The target is an MGMT family protein from Corynebacterium.

Target sequence: MPVIEQVLDFVDRIPAGQVATYGEIGHAVGCSARQVGRIMRDHGHQTNWWRVVRADGTSTVAEKARPHWITDGLPLTEKGVDLRRI

Starting nanobody, numbered sequentially along the chain: QVQLVESGGGLVQPGGSLRLSCAASGRPVFSDSNYKIAWFRQAPGQGLEAVATILNKNGGIYYADSVKGRFTISRDNSKNTLYLQMNSLRAEDTAVYYCAALSPSMTDDTYWGQGTLVTVSS

Structure prediction before any mutation:
């Protein structure tokens, strides 16, 4: 399976109430965190994209993600998802 | 283009009831299987809270623990209208209530109403 499809499939399998970091996805599919970021930017717009966050729980699209984080029941800080409480 | 307009807010005594409505114009977003439909609220000085959610894809309905058993979300797709029946109201339910239609697609617009104020006070 091409790496793009592996990343998108991984992201769509993240259940409500959970998130993954770019590094975790990269480790699971065998590519870099930077490569995951590029794939999500170019191809990830119809996946569970709000469940992918930076290592500190932040997101470059946090404003659009926040309603989804709330309906997912994720613990939040002012800046993003509170990874210590998952 | 979609617009959401809430109504039904106001002042009510503790223990009372209110029914909020959210009328959608444009596309029938409340029956669109790609959308998640929710009531949110925001009390003064607090963050936004999801009160009740319908997942259109499978019909799943979810409530915040603080409102379970007291609030009921429903919709009338023929009128493109979302409802929130609020019973046994408490002071801590005081907030601006917003309806929203959220697409999982990052490129689709998210739609928000302008909000309706509910005040629960003796």
């Amino acid at each position: 399976m091409p790496v793009i499809e592996q990343v998108l499939d991984f992201v769509d399998r993240i259940p409500a109430g959970q998130v993954a970091t770019y590094g975790e996805i990269g480790h699971a599919v065998g590519c870099s965190a930077r490569q995951v970021g590029r794939i999500m930017r170019d191809h990830g717009h119809q996946t569970n994209w709000w469940r992918v966050v930076r290592a500190d729980g932040t997101s470059t699209v946090a404003e659009k993600a926040r309603p989804h984080w709330i309906t997912d029941g994720l613990p939040l800080t002012e800046k993003g998802v509170d990874l210590r409480r998952i | 283009q979609v617009q959401l307009v809430e109504s039904g807010g106001g002042l009510v005594q503790p223990g009372g009831s209110l029914r909020l409505s959210c009328a959608a114009s444009g596309r029938p977003v409340f029956s669109d299987s790609n959308y998640k439909i929710a009531w949110f609220r925001q009390a003064p000085g607090q963050g936004l809270e999801a009160v009740a959610t319908i997942l259109n894809k499978n019909g799943g309905i979810y409530y915040a623990d603080s409102v379970k058993g007291r609030f009921t979300i429903s919709r009338d797709n023929s009128k493109n209208t979302l409802y929130l029946q609020m019973n046994s109201l408490r002071a801590e339910d005081t907030a601006v209530y917003y309806c929203a239609a959220l697409s999982p697609s990052m490129t689709d617009d998210t739609y928000w109403g302008q909000g309706t104020l509910v005040t629960v006070s003796s």

All structures and effects on binding here are computed, not measured, and reflect how a structure prediction model judges the interface.

## Thr107 to Pro

The starting design is our first reference. Its Thr107, in CDR3, rests against the target's His45, and this variant makes it Pro. Predicted affinity decreases. The complex can no longer be modelled with confidence, so I can only suggest that the proline ring restricts a backbone whose neighboring residues hydrogen-bond to the target.

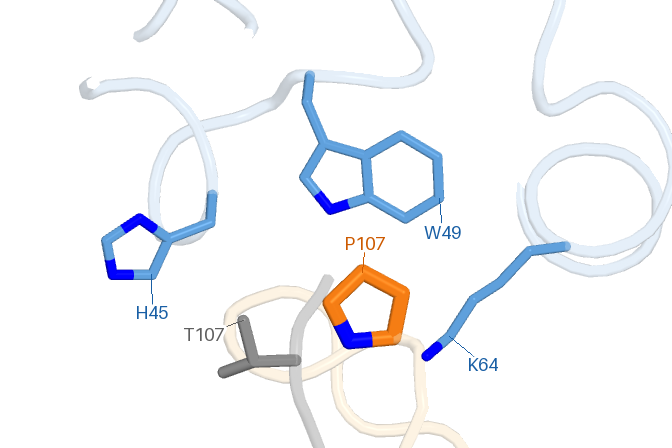
Thr107 to Pro, overlaid on the reference pose, with the old side chain gray, the new one orange and target His45, Trp49 and Lys64 blue. Only one of the repeated predictions is pictured each time, with dashes for its possible hydrogen bonds; the text goes by what most predictions agree on, which may be fewer bonds.

## Thr107 to Ile

Changing the same Thr107 to Ile puts a larger, purely hydrocarbon side chain beside target His45. Predicted affinity is about the same, and the reference stays. Ile leans on His45 as Thr does, so the extra bulk apparently adds little.

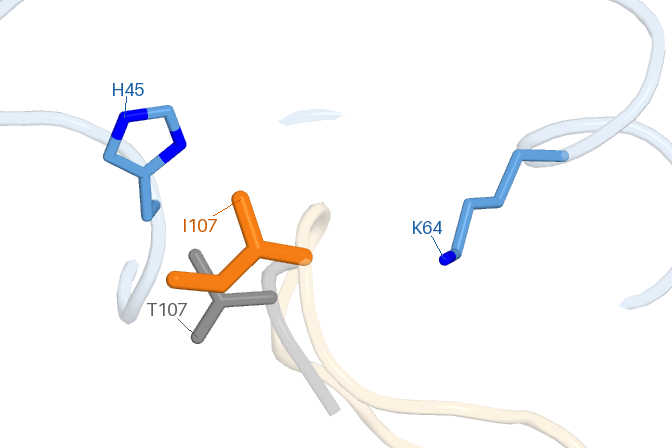
Thr107 to Ile, with target His45 and Lys64.

## Thr107 to Val

Thr107 to Val keeps the shape that meets target His45 but swaps the hydroxyl for a methyl. This variant is expected to bind about as well as the reference and is not kept. The His45 contact persists, which suggests the hydroxyl is dispensable.

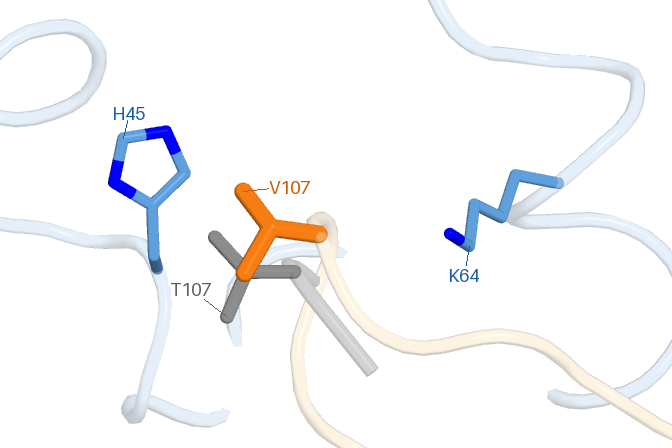
Thr107 to Val, beside target His45 and Lys64.

## Ser103 to Leu

Ser103 in CDR3 hydrogen-bonds through its backbone to His68, on a target helix. With Leu here, the nanobody is expected to be a weaker binder. The backbone bond survives, so the contacts don't explain the loss. Perhaps the loop accommodates a bulky side chain poorly.

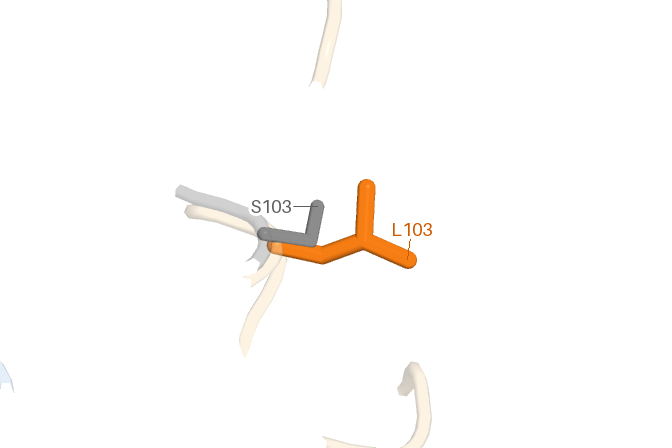
Ser103 to Leu, with no target residue near enough to draw.

## Ala38 to Tyr

Ala38 in CDR1 has no consistent contact with the target, and this edit replaces it with Tyr. Predicted affinity decreases sharply. No reliable binding geometry emerges. My guess is that a large ring in place of a methyl crowds the nanobody's own binding surface.

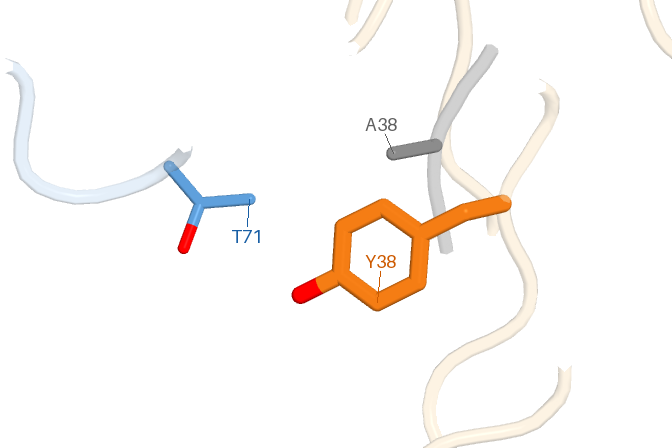
Ala38 to Tyr, with target Thr71.

## Leu102 to Thr

Leu102 in CDR3 lies against Pro67 on the target helix. Changing it to Thr gives what is expected to be a much weaker binder. The model cannot place this variant with confidence. Thr is shorter and more polar, and probably covers the nonpolar proline ring poorly.

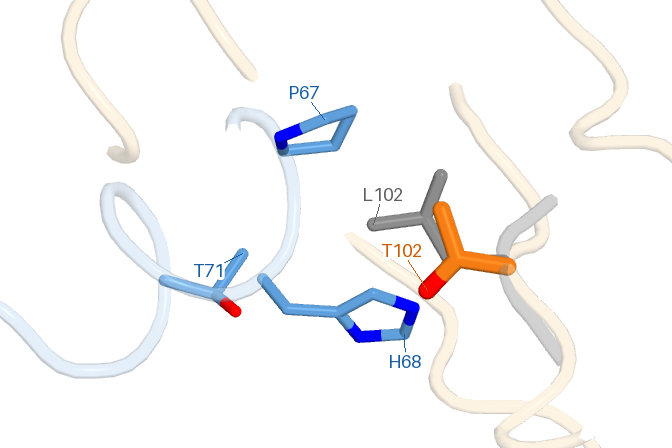
Leu102 to Thr, with target Pro67, His68 and Thr71.

## Asp108 to Pro

The backbone of Asp108, in CDR3, hydrogen-bonds to target Lys64. When Asp108 becomes Pro, predicted affinity decreases. The arrangement of the two chains is now uncertain. Proline may bend the backbone away from Lys64, though losing the negative charge could also matter.

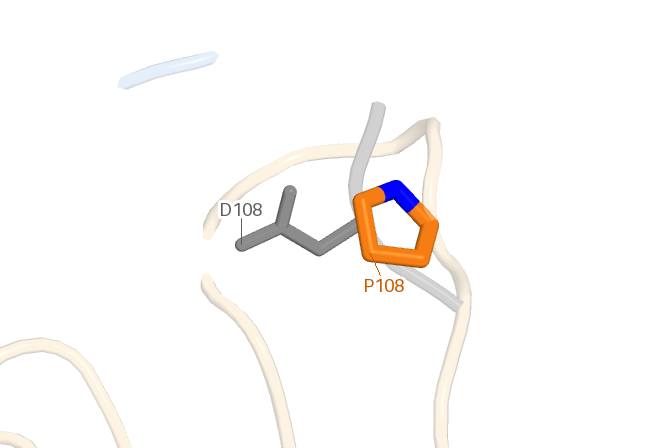
Asp108 to Pro, with no target residue close enough to show.

## Leu102 to Asp

Leu102 to Asp puts a carboxylate where the reference has hydrocarbon against target Pro67. The result is a large decrease in predicted affinity. There is no trustworthy pose to inspect, but as with Thr, the likely cost is lost hydrophobic contact, perhaps compounded by burying a charge.

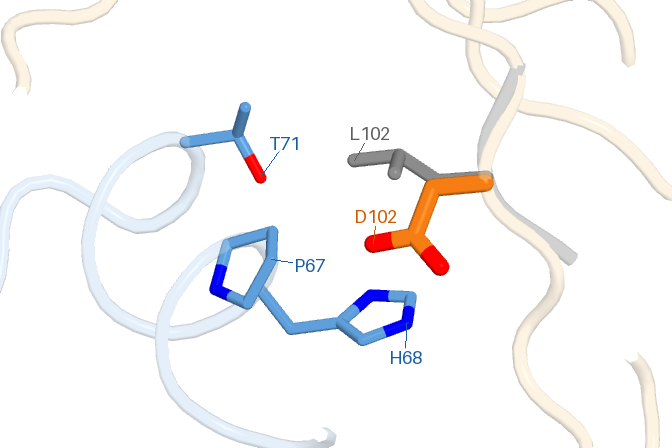
Leu102 to Asp, overlaid on the reference pose, with target Pro67, His68 and Thr71.

## Thr53 to Lys

Thr53 in CDR2 only grazes target Thr71. The variant with Lys here is expected to be a far weaker binder. Its placement on the target is unresolved. A long, positively charged side chain may be hard to keep solvated at this edge of the interface.

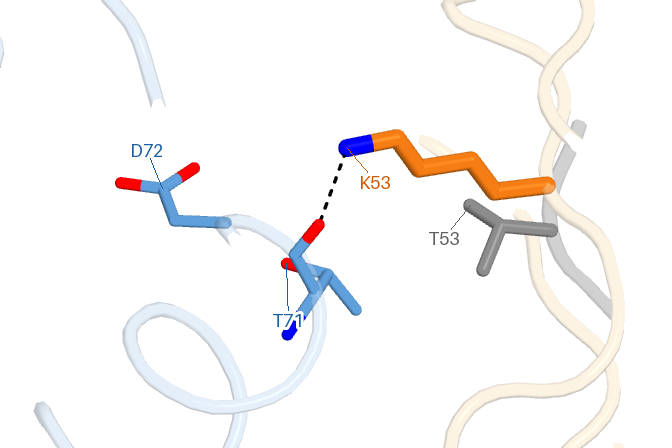
Thr53 to Lys, with target Thr71 and Asp72.

## Thr107 to Glu

Thr107 to Glu brings a negative charge to the position that touches target His45. Predicted affinity hardly moves, so the starting design remains the reference. Glu just brushes target His45, Gln46 and Lys64. Close packing by this side chain seems to be optional.

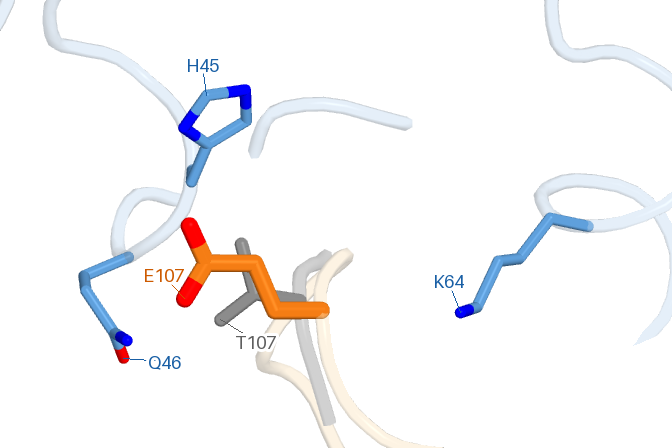
Thr107 to Glu, with target His45, Gln46 and Lys64.

## Pro104 to Thr

Pro104 in CDR3 sits against target Trp50 and makes a backbone hydrogen bond to target Trp49. With Thr in its place, predicted affinity increases greatly, and this variant becomes the reference. Thr makes the same contacts, so they don't account for the gain. I suspect that removing the proline ring lets the loop settle more comfortably against the tryptophans.

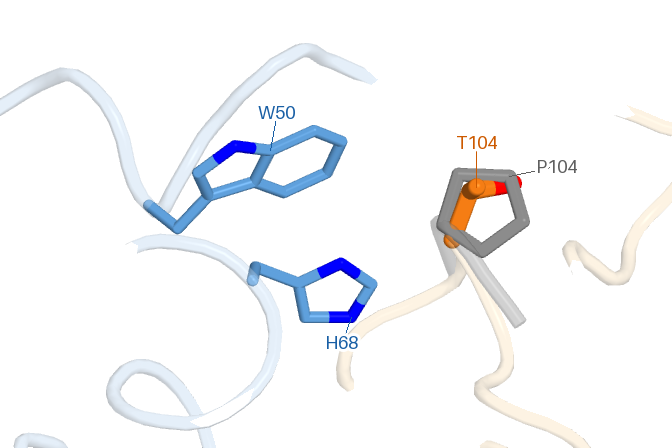
Pro104 to Thr, with target Trp50 and His68.

## Met106 to Tyr

Met106 in CDR3 nestles among target His45, Trp49 and Val61, while its backbone hydrogen-bonds to the His45 backbone and to Lys64. Replacing it with Tyr is expected to give a weaker binder than the new reference.

Tyr keeps those bonds, adds others to the backbone of target Met40 and Arg41, and lies against Gly44, His45 and Trp49. However, the Val61 contact goes, as does a hydrogen bond from binder Ser105 to target Gln46. Flexible Met probably fits this site better than a rigid ring, even one that brings extra hydrogen bonds.

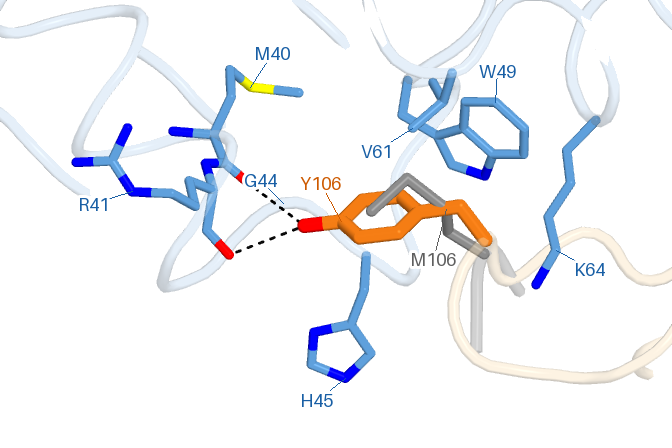
Met106 to Tyr, with target Met40, Arg41, Gly44, His45, Trp49, Val61 and Lys64.

## Thr53 to Gln

Here Thr53, with its glancing contact to target Thr71, becomes Gln. Predicted affinity is essentially unchanged, and the edit is not carried forward. Gln packs against Thr71 and hydrogen-bonds to its backbone, which may only repay the cost of ordering and desolvating the side chain. Since a long neutral residue fits, charge looks the likelier problem with Lys.

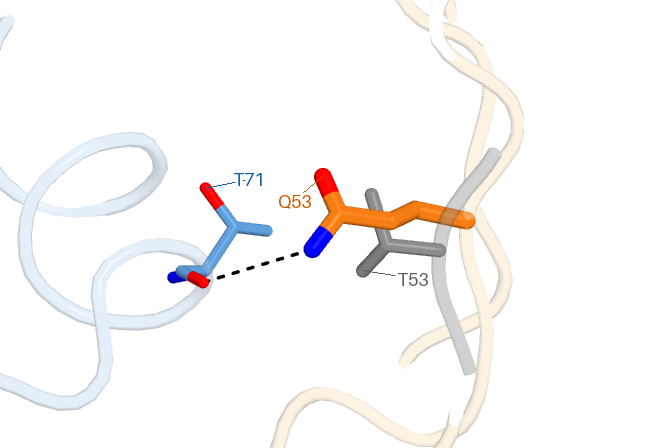
Thr53 to Gln, with target Thr71.

## Thr107 to Pro alongside Thr104

Thr107, still against target His45, again becomes Pro, now in the reference carrying Thr104. Predicted affinity decreases steeply. Once more the model finds no dependable pose. With Ile, Val and Glu tolerated earlier, proline's backbone constraint is the most plausible cause in both settings.

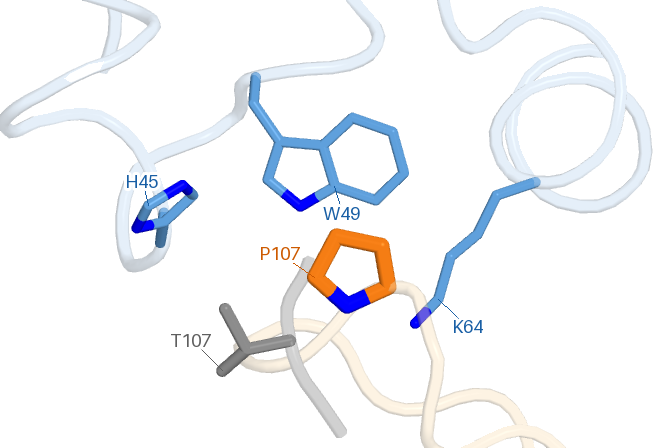
Thr107 to Pro, overlaid on the reference pose, with target His45, Trp49 and Lys64.

## Ser103 to Arg

Ser103 to Arg places a long, charged side chain on the residue whose backbone bonds to target His68. This variant is expected to be a much weaker binder. Arg103 only skims His68, without the hydrogen bond, and the backbone bond from binder Asp108 to target Lys64 also disappears. Together with Leu, this suggests that the loop needs a small residue here to hold its shape.

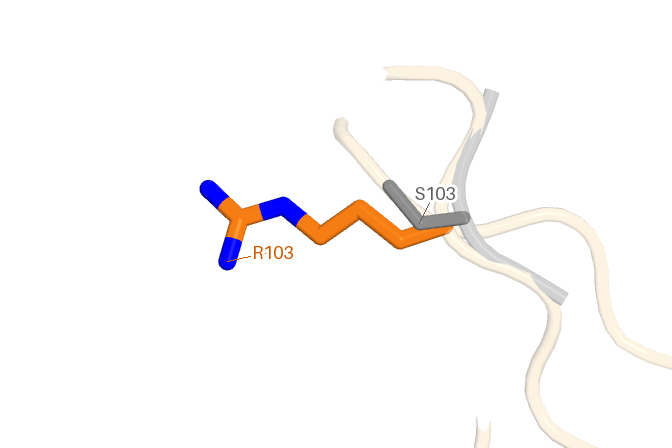
Ser103 to Arg, with no target residue within drawing range.

## Ser105 to Asp

Ser105 in CDR3 hydrogen-bonds to Gln46, in a target loop. Changing it to Asp increases predicted affinity, and the reference now carries both Thr104 and Asp105. Asp retains the hydrogen bond and also packs against Gln46. A carboxylate is a good acceptor for a glutamine amide, so the gain may come from a better version of the same pairing.

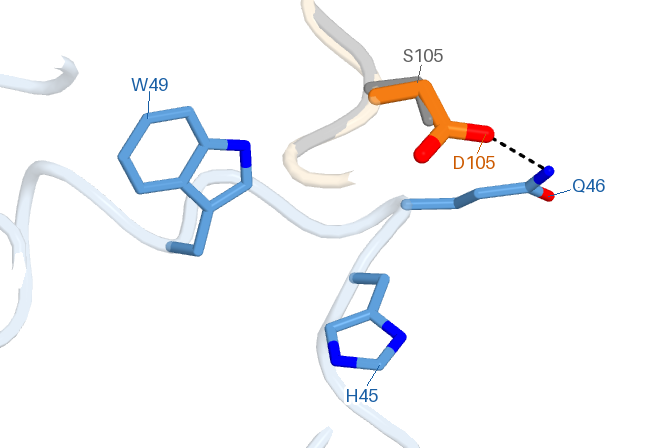
Ser105 to Asp, with target His45, Gln46 and Trp49.

## Thr104 to Ser

Thr104 touches target Trp50 and bonds through its backbone to Trp49, and the edit to Ser removes its methyl group. Predicted affinity holds about level, so Thr stays. Ser preserves both interactions, and binder Lys36 picks up contact with target Thr71. That fits the idea that the earlier gain comes mainly from removing proline.

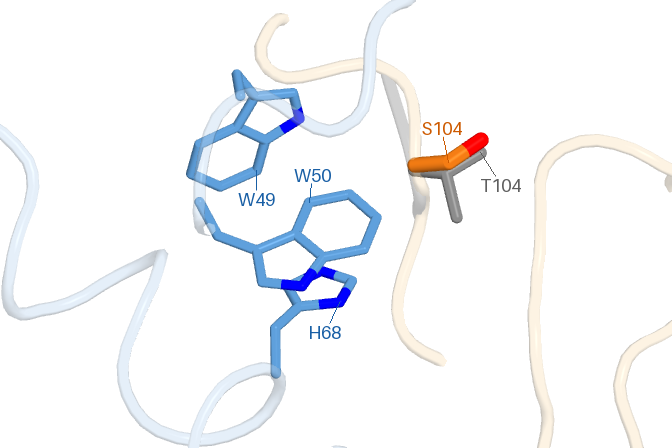
Thr104 to Ser, with target Trp49, Trp50 and His68.

## Leu102 to Phe

Leu102, against target Pro67, now becomes Phe. The variant is expected to be a stronger binder and takes over as the reference. The ring spreads across target Pro67, His68 and Thr71. Meanwhile, binder Lys36 loses its hydrogen bond to Thr71, and binder Ala50 its contact with target Ile70. Broader hydrophobic coverage of the helix seems to outweigh those losses, consistent with the poor predictions for Thr and Asp here.

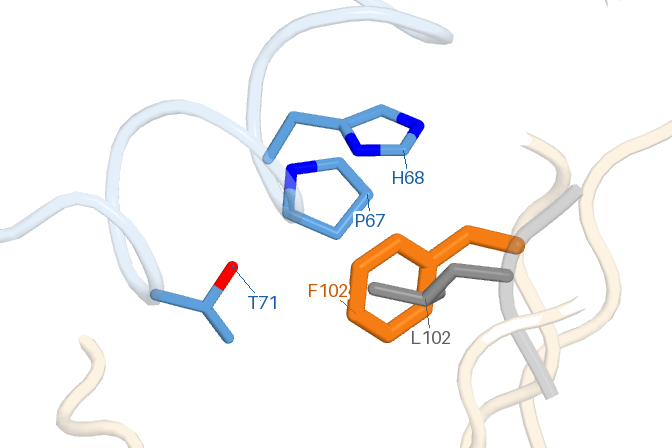
Leu102 to Phe, with target Pro67, His68 and Thr71.

## The resulting design and what this target wants

The best design overall combines Pro104 to Thr, Ser105 to Asp and Leu102 to Phe. Its interface is confidently modelled, and it is expected to be a much stronger binder than the start.

Final sequence: QVQLVESGGGLVQPGGSLRLSCAASGRPVFSDSNYKIAWFRQAPGQGLEAVATILNKNGGIYYADSVKGRFTISRDNSKNTLYLQMNSLRAEDTAVYYCAAFSTDMTDDTYWGQGTLVTVSS

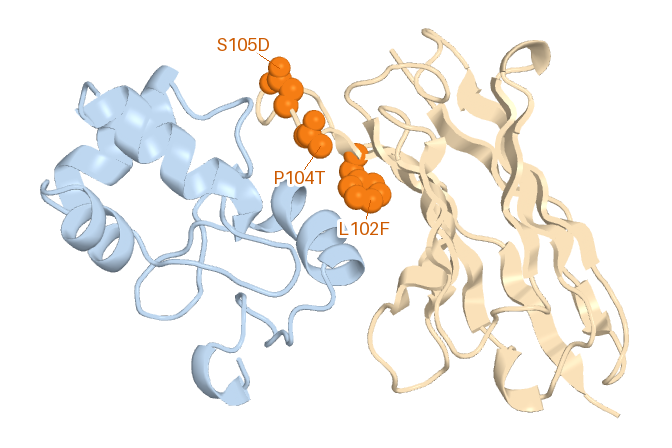
The whole final complex, with the target pale blue, the binder pale orange and the side chains that differ from the start as orange spheres.

The predictions favor a binder that covers two neighboring surfaces. On the target helix bearing Pro67, His68, Ile70 and Thr71, they favor a large hydrophobic residue at binder position 102, with Phe the best of those tried. The nanobody's Lys36, Phe40, Leu48, Ala50 and Trp112 also contact this helix, though no variant tests them.

Around target His45, Gln46, Trp49 and Trp50, they favor a CDR3 that can make its backbone hydrogen bonds, including the flanking ones to His68 and Lys64. In the binder, that means a small Ser at 103, Thr or Ser at 104, Asp at 105 facing Gln46, and flexible Met at 106 reaching Val61. Position 107 is permissive, accepting Thr, Ile, Val or Glu.

The predictions disfavor proline at binder positions 104, 107 and 108, short polar residues at 102, bulky ones at 103, Tyr at 38 or 106, and Lys at 53. Added hydrogen bonds alone, as with Gln53 and Tyr106, do not guarantee higher predicted affinity.